# Side-chain replacements in a nanobody against a GatB/YqeY domain

An aspartate sits on a short loop between helices, the lone charged residue in a site otherwise made of nonpolar and neutral polar side chains. It belongs to our target, a GatB/YqeY domain-containing protein from Bacillota.

Target sequence: MDIEKITGELERSGKADKLRELADSEDCRALGAMLDAATVAKAVASGDSSAIGGILRQVLSTEEGKRVAQKINEAMK

The binder is a nanobody of 122 residues, numbered sequentially along the chain rather than by an antibody scheme.

Starting binder: QVQLQESGGGSVQAGGSLKLSCAASGRSLSEYTMGWFRQAPGQDREFVATILRGGVTFYADSVKGRFTISRDNAKNTGYLQMNSLKPEDTAVYYCAASRLLVTTRAENFDYWGQGTQVTVSS

Computed backbone of the complex, before any changes:
């Protein structure tokens, strides 16, 4: 809903630079190659929390996904 | 190098049920996203259902509530339970496997069975 509010909070906290660097990483490109963006977008748009949770579990089962999740967690501290 | 073989197709009257099986060999189905697609004469191959490695399922709107995709990793076999069948469900049904974590599009499936005919008469 409030993407501008979330983006503004990330900029004020200094976390946006870290997240932008992560988005350009080899790990994020590898994850993108494993995912069908249209299918993921449909699950998100439908609000299907079971589907979203299942997708996240599968992403976290990969080494790339674990590294990205860890980096996101560190950036959000 | 997973090999897939469908079975369970046949003829049934409208309102009836069939259960398709997709036996995998060479590799474990647990390594893949599995899907079912169908193709009627003169039509493009159409997405029916997919089951992700973690068990999350997606369905085409035309089959939701009537079809159920599942798999039994111990038997290395996927299934499509088809209930309340309609004449428009008549098609060759294909099982397929993908290395992607998530997909519903045929172009993202690398391994395909030979297909099994399902015919639903009115």
């Amino acid at each position: 809903m409030d993407i501008e509010k979330i983006t503004g909070e990330l900029e004020r906290s200094g976390k946006a630079d870290k997240l932008r660097e992560l988005a350009d990483s080899e790990d994020c490109r590898a994850l993108g190659a494993m995912l069908d963006a249209a299918t993921v977008a449909k699950a998100v748009a439908s609000g299907d929390s079971s589907a979203i949770g299942g997708i996240l579990r599968q992403v976290l089962s990969t080494e790339e996904g674990k590294r990205v999740a860890q980096k996101i967690n560190e950036a959000m501290k | 190098q997973v090999q897939l073989q469908e079975s369970g197709g046949g003829s049934v009257q409208a309102g009836g049920s069939l259960k398709l099986s997709c036996a995998a060999s060479g590799r474990s189905l647990s390594e893949y996203t599995m899907g079912w697609f169908r193709q009627a004469p003169g039509q493009d191959r159409e997405f029916v259902a997919t089951i992700l490695r973690g068990g999350v399922t997606f369905y085409a709107d035309s089959v939701k509530g009537r079809f159920t995709i599942s798999r039994d990793n111990a038997k290395n076999t996927g299934y499509l339970q088809m209930n309340s069948l309609k004449p428009e469900d008549t098609a060759v049904y294909y099982c397929a496997a993908s290395r992607l974590l998530v997909t519903t599009r045929a172009e993202n499936f690398d391994y395909w069975g030979q297909g099994t005919q399902v015919t639903v008469s009115s």

Every structure and outcome here is a computer prediction, and none comes from the bench. Each mutant is compared with the template, meaning the best design so far. The first template is the starting binder, which has no reliably predicted placement on the target.

## Leu52→Ile

The predicted annotation for Leu52→Ile is affinity-enhancing. The binder now settles into a defined position, with Ile52 in CDR2 grazing the target's helical Gly54, Ile55 and Gln58. Such light contact hardly explains the gain. Isoleucine branches closer to the backbone than leucine, so it may steady the loop. This mutant becomes the template.

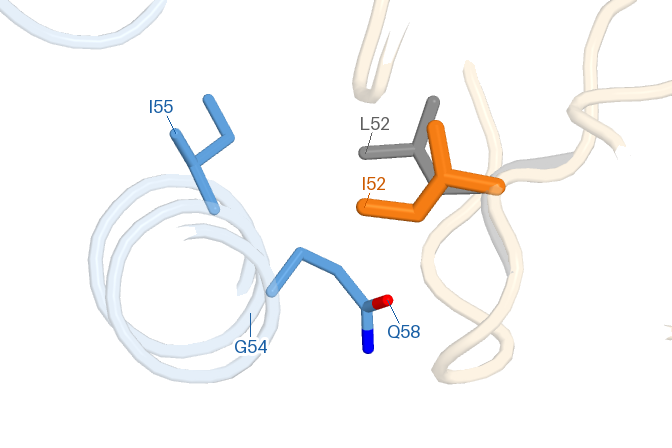
Leu52→Ile beside target Gly54, Ile55 and Gln58, with the old side chain gray, the new one orange and target residues blue. Throughout, dashed lines are the polar contacts of just the one model drawn; a bond that most other predictions lack is treated as absent in the text.

## Gly54→Arg and Leu101→Ala

Per the model, Gly54→Arg with Leu101→Ala probably impairs recognition severely, and no dependable complex emerges. In the template, binder Gly54 only brushes target Gln58. Leu101, in CDR3, makes a backbone-to-backbone hydrogen bond with target Met34 and nestles against Met34, Leu35, Gln58, Val59 and Thr62. Alanine would leave much of that surface uncovered, but this pair cannot separate the two effects.

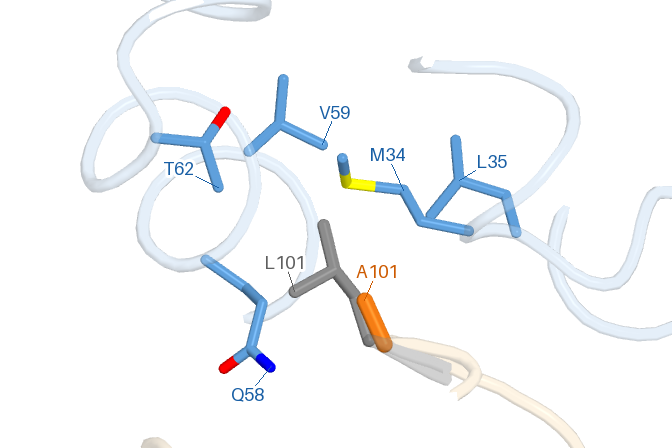
Leu101→Ala with target Met34, Leu35, Gln58, Val59 and Thr62.

## Gly54→Tyr and Leu101→Val

For Gly54→Tyr with Leu101→Val, the predicted call is greatly reduced binding. The binder's placement again becomes uncertain. Valine is hydrophobic but shorter than leucine, so it may not reach target Val59 and Thr62, while tyrosine adds a ring near target Gln58 where there was no side chain. Either could be responsible.

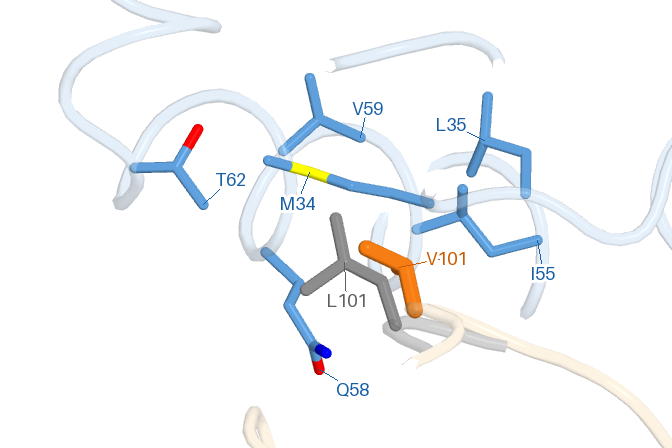
Leu101→Val with target Met34, Leu35, Ile55, Gln58, Val59 and Thr62.

## Thr104→Lys and Arg105→Lys

The mutant with Thr104→Lys and Arg105→Lys shows a large loss in computed affinity and no settled arrangement. In the template's CDR3, Thr104 has backbone hydrogen bonding with target Asp36 and Thr39, and its side chain rests against and bonds to Thr39. Arg105 forms a salt bridge with Asp36. Lysine keeps the charge at 105 but lacks the short hydroxyl at 104, so positive charge near the aspartate seems insufficient.

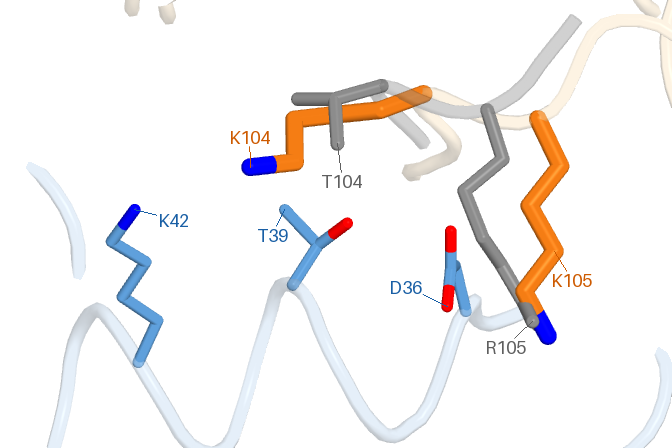
Thr104→Lys and Arg105→Lys with target Asp36, Thr39 and Lys42.

## Leu101→Met

With Leu101→Met, binding is expected to decrease relative to the template. Leucine's packing from target Met34 across to Thr62 gives way to an uncertain placement. Methionine is similarly greasy but unbranched and more flexible, which suggests that this patch responds to shape as well as hydrophobicity.

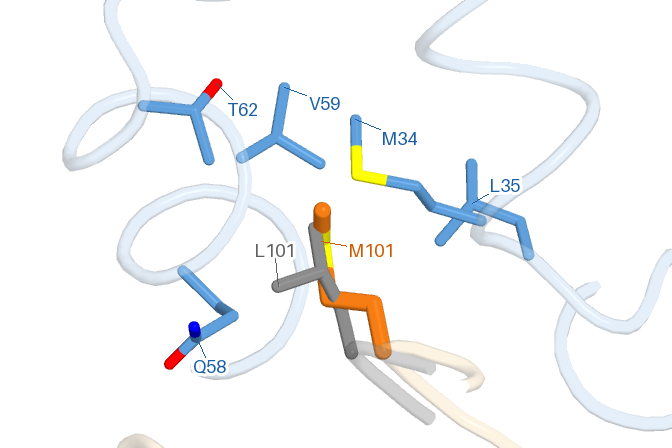
Leu101→Met with target Met34, Leu35, Gln58, Val59 and Thr62.

## Leu101→Ser and Asn108→Arg

For Leu101→Ser with Asn108→Arg, predicted affinity falls steeply, and the model cannot place the binder with confidence. Serine offers a small polar group to the largely nonpolar patch that leucine covers. Asn108, in CDR3, only skims target Asp36. An arginine there might pair with the aspartate, but it does not rescue this combination.

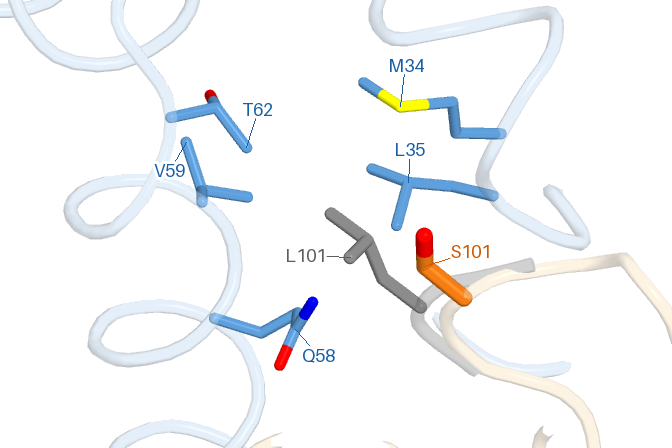
Leu101→Ser with target Met34, Leu35, Gln58, Val59 and Thr62.

## Leu100→Arg

Leu100→Arg is annotated as strongly affinity-reducing in the prediction. The template's Leu100, in CDR3, lies against target Met34 and Asp36, whereas the arginine mutant has no trustworthy position. Despite the neighboring acid, a compact nonpolar side chain appears to suit this spot better than a long charged one.

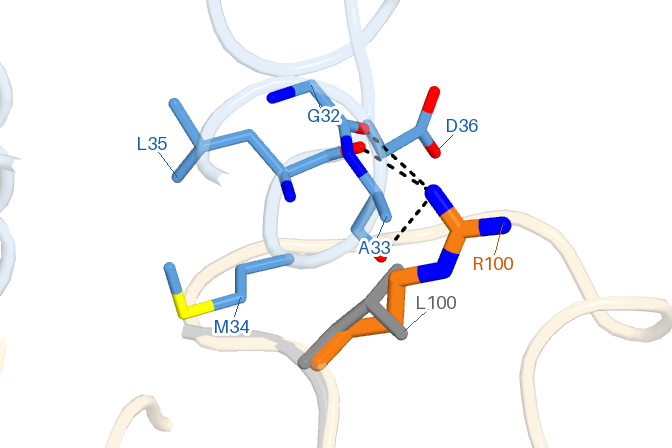
Leu100→Arg with target Gly32, Ala33, Met34, Leu35 and Asp36.

## Leu101→Ala

According to the model, Leu101→Ala alone probably does serious harm to recognition. The defined complex disappears, so this replacement is damaging even without an arginine at binder position 54. Alanine could in principle keep the backbone bond to target Met34, which points to leucine's side-chain packing as the missing support.

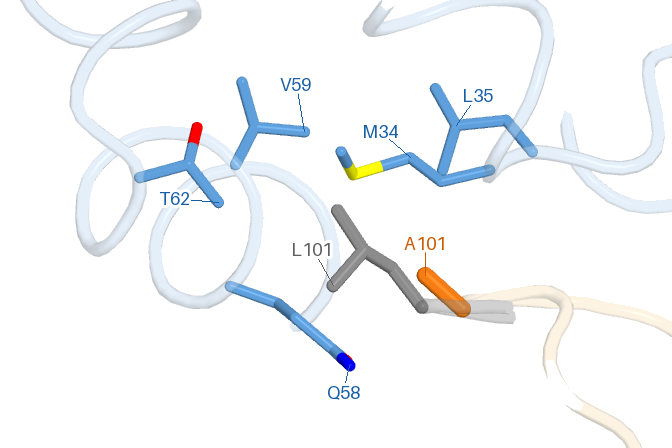
Leu101→Ala with target Met34, Leu35, Gln58, Val59 and Thr62.

## Ile52→Trp and Thr104→Tyr

Next come Ile52→Trp and Thr104→Tyr, predicted to reduce binding sharply. No convincing complex is found. Tryptophan puts a large ring where isoleucine just meets the target helix, and tyrosine carries its hydroxyl much farther out than the threonine that bonds to target Thr39. Crowding is plausible at either position.

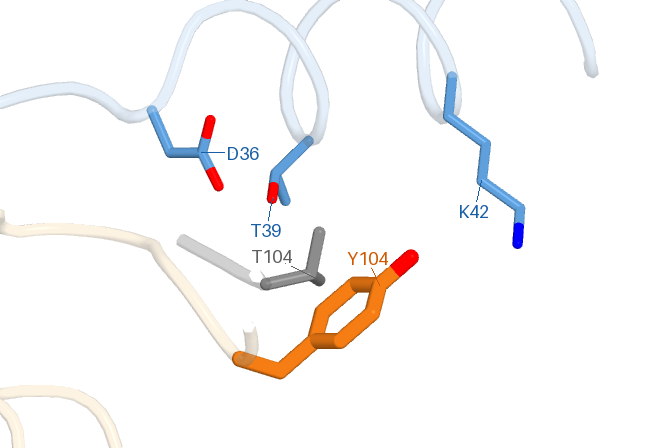
Thr104→Tyr with target Asp36, Thr39 and Lys42.

## Ser28→Pro and Ile52→Leu

Assessed against the target, Ser28→Pro with Ile52→Leu gives a loss in predicted affinity. Ser28, in CDR1, has no consistent contact with the target. Restoring Leu52 gives up isoleucine's light touch on the helix and brings back the uncertain placement of the starting binder. The reversion could account for this, leaving proline's own effect unknown.

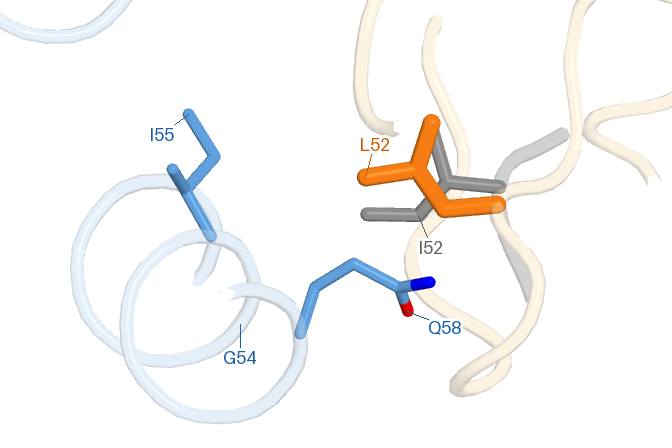
Ile52→Leu with target Gly54, Ile55 and Gln58.

## Thr104→Gln

Once Thr104→Gln is introduced, binding is expected to drop below the template's. Threonine's bonds with target Asp36 and Thr39 give way to an unresolved complex. Glutamine can also hydrogen-bond, but at longer reach. As with lysine and tyrosine, a likely problem is that target Thr39 needs a short partner.

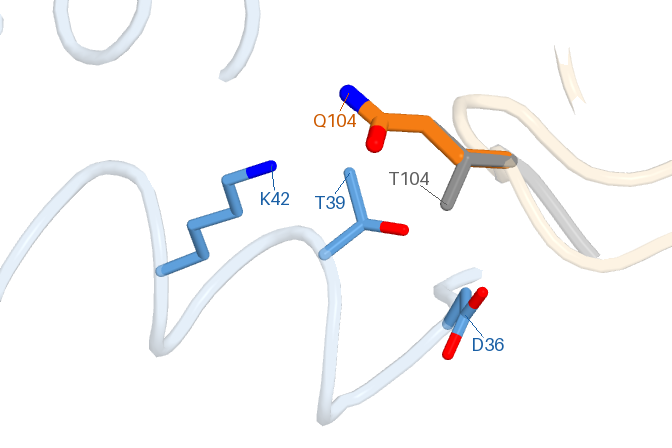
Thr104→Gln with target Asp36, Thr39 and Lys42.

## Leu101→Phe and Asn108→Asp

With Leu101→Phe and Asn108→Asp, modelled affinity falls, although the binder stays in place. Phenylalanine keeps the backbone bond to target Met34 and packs against the same residues as leucine. Asp108, however, brings a negative charge close to target Asp36, and binder Thr103 loses its hydrogen bond to that residue. Repulsion is a reasonable suspect, though the ring may contribute.

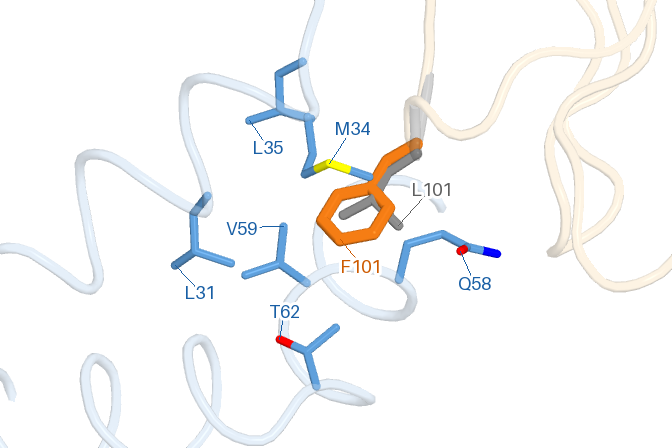
Leu101→Phe with target Leu31, Met34, Leu35, Gln58, Val59 and Thr62.

## Leu100→Lys

The computed annotation for Leu100→Lys is affinity-reducing. Lysine still lies against target Met34, adds contact with Leu35 and hydrogen-bonds to the backbone of Ala33. But leucine's packing on Asp36 is gone, and binder Val102 loses its contact with target Leu35. A new hydrogen bond apparently does not repay disturbed packing nearby.

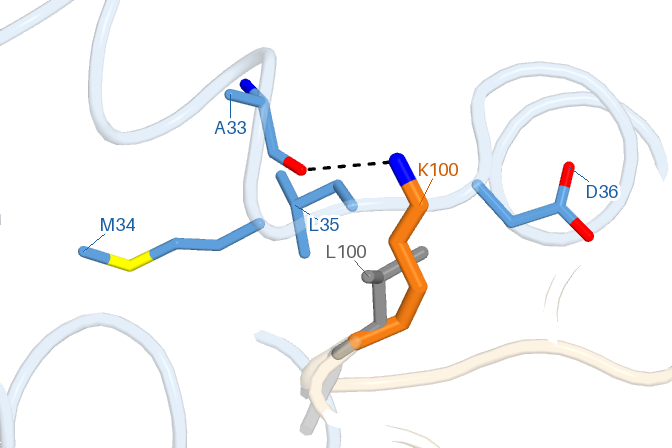
Leu100→Lys with target Ala33, Met34, Leu35 and Asp36.

## Leu101→Phe and Arg105→Leu

In the model, Leu101→Phe with Arg105→Leu probably impairs recognition, and the placement is now unreliable. Leucine at 105 can make neither arginine's salt bridge nor a side-chain hydrogen bond to target Asp36. Since Phe101 can sit in a defined complex, losing that polar partner may matter, but neither replacement is isolated.

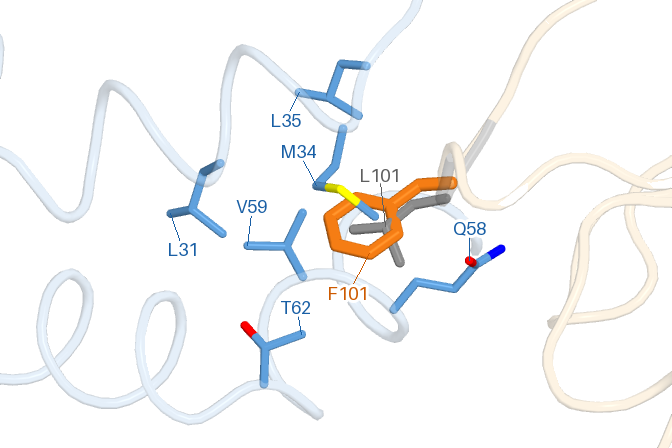
Leu101→Phe with target Leu31, Met34, Leu35, Gln58, Val59 and Thr62.

## Phe58→His

The predicted call for Phe58→His is much weaker binding. The binder's Phe58, in CDR2, presses against target Thr39 and Ala51, while the histidine mutant finds no clear position. Histidine's ring is smaller and more polar, and probably covers these methyl-bearing side chains less well.

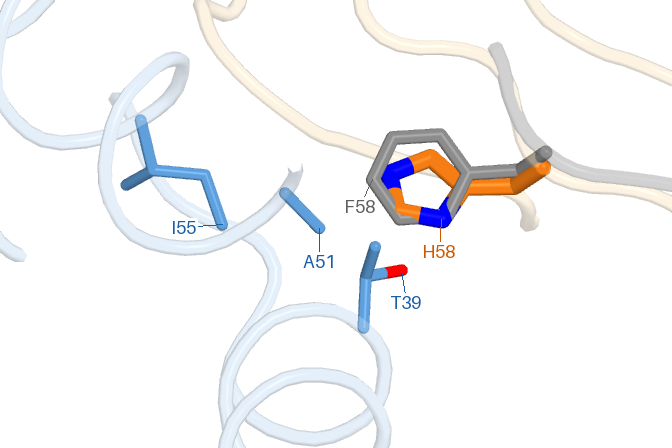
Phe58→His with target Thr39, Ala51 and Ile55.

## Arg53→Tyr

Arg53→Tyr brings a large loss in predicted affinity and leaves the complex undefined. Arg53, in CDR2, makes only glancing contact with target Gln58, so the contacts do not explain an effect this big. A rigid ring may simply fit the loop poorly.

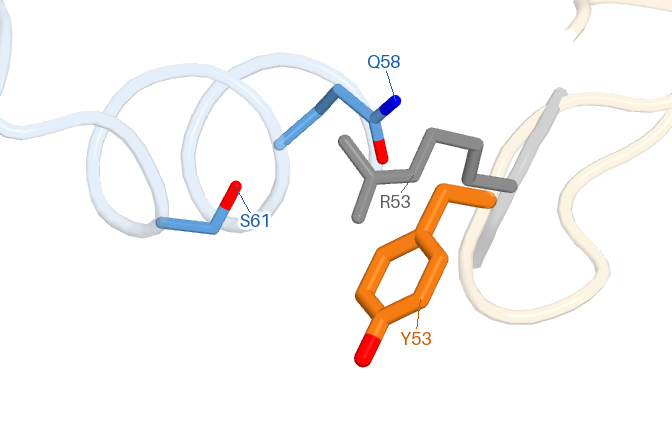
Arg53→Tyr with target Gln58 and Ser61.

## Arg105→Thr

With Arg105→Thr, binding is expected to increase relative to the template. Arginine's salt bridge and packing with target Asp36 are exchanged for a hydrogen bond from threonine to the same residue. An exposed salt bridge can be worth little, and a short side chain gives up less freedom on binding, which may explain the gain. The template now carries Ile52 and Thr105.

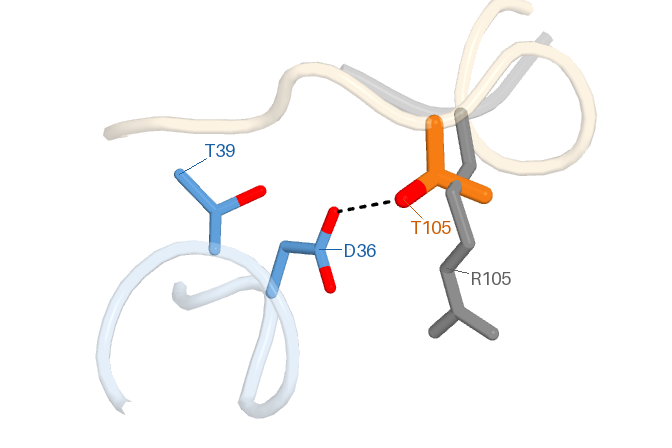
Arg105→Thr with target Asp36 and Thr39.

## Val102→Leu

For Val102→Leu, computed affinity falls far below the template's, and the binder has no secure placement. Val102, in CDR3, fits against target Leu35 and Ile55 while its backbone bonds to that of Asp36. The space is probably tight enough that one extra carbon, with the branch moved outward, disrupts both the packing and the backbone pairing.

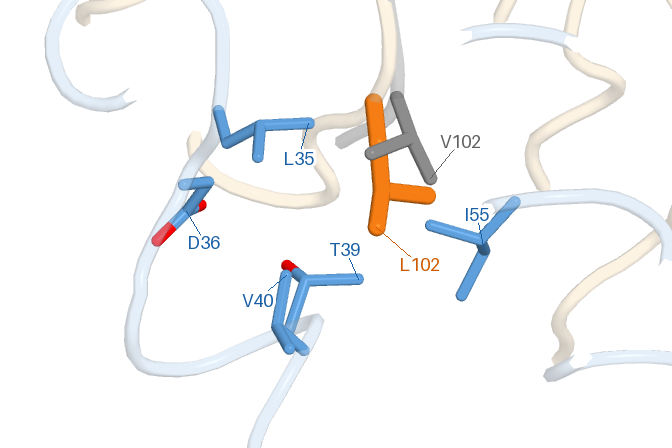
Val102→Leu with target Leu35, Asp36, Thr39, Val40 and Ile55.

## Arg53→Gly and Val56→Gln

Arg53→Gly with Val56→Gln is predicted to be affinity-enhancing. In CDR2, Gly53 brushes target Gln58 just as arginine does. Gln56 keeps valine's contact with target Ala51, extends to target Gly54 and hydrogen-bonds to Ser50, although binder Thr104 no longer packs against Thr39. The added reach may help, as may a more flexible loop, but the credit cannot be divided. Both replacements are kept.

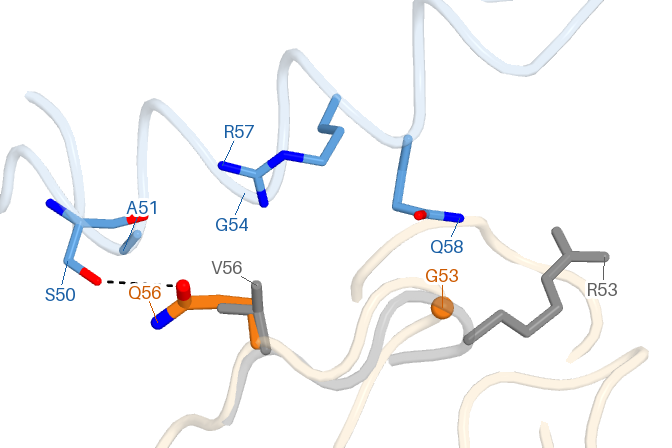
Val56→Gln and Arg53→Gly with target Ser50, Ala51, Gly54, Arg57 and Gln58.

## The resulting design

The best design overall carries Leu52→Ile, Arg53→Gly, Val56→Gln and Arg105→Thr. It is predicted to bind far better than the starting binder, though confidence in its interface is only moderate.

Final binder: QVQLQESGGGSVQAGGSLKLSCAASGRSLSEYTMGWFRQAPGQDREFVATIIGGGQTFYADSVKGRFTISRDNAKNTGYLQMNSLKPEDTAVYYCAASRLLVTTTAENFDYWGQGTQVTVSS

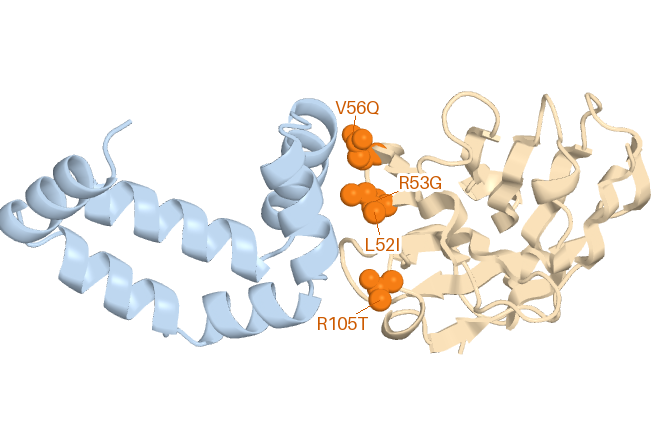
The whole final complex, with the target pale blue, the binder pale orange and side chains that differ from the start as orange spheres.

## What this target wants from a binder

The predictions favor a closely fitted hydrophobic stretch in CDR3. Leu100 lies on target Met34 and Asp36, Leu101 covers the patch spanning Met34, Leu35, Gln58, Val59 and Thr62, and Val102 fits against Leu35, Thr39 and Ile55. Backbone bonds from binder positions 101 and 102 to target Met34 and Asp36 hold this stretch in register.

Around the aspartate, the model prefers short, neutral hydrogen-bonding groups. The binder's Thr103, Thr105 and Asn108 bond to target Asp36, and Thr104 bonds to Thr39. In CDR2, it favors Ile52 against target Gln58 and a nonpolar ring at binder position 58 over target Thr39, Ala51 and Ile55. Gly53 and Gln56 are favored as a pair, with the glutamine reaching target Ser50, while the backbone of binder Gly54 bonds to target Gln58.

The predictions argue against positive charge at binder position 100, a smaller or unbranched side chain at 101, longer ones at 102 or 104, tyrosine at 53 and histidine at 58. More tentatively, they also disfavor an acid beside target Asp36.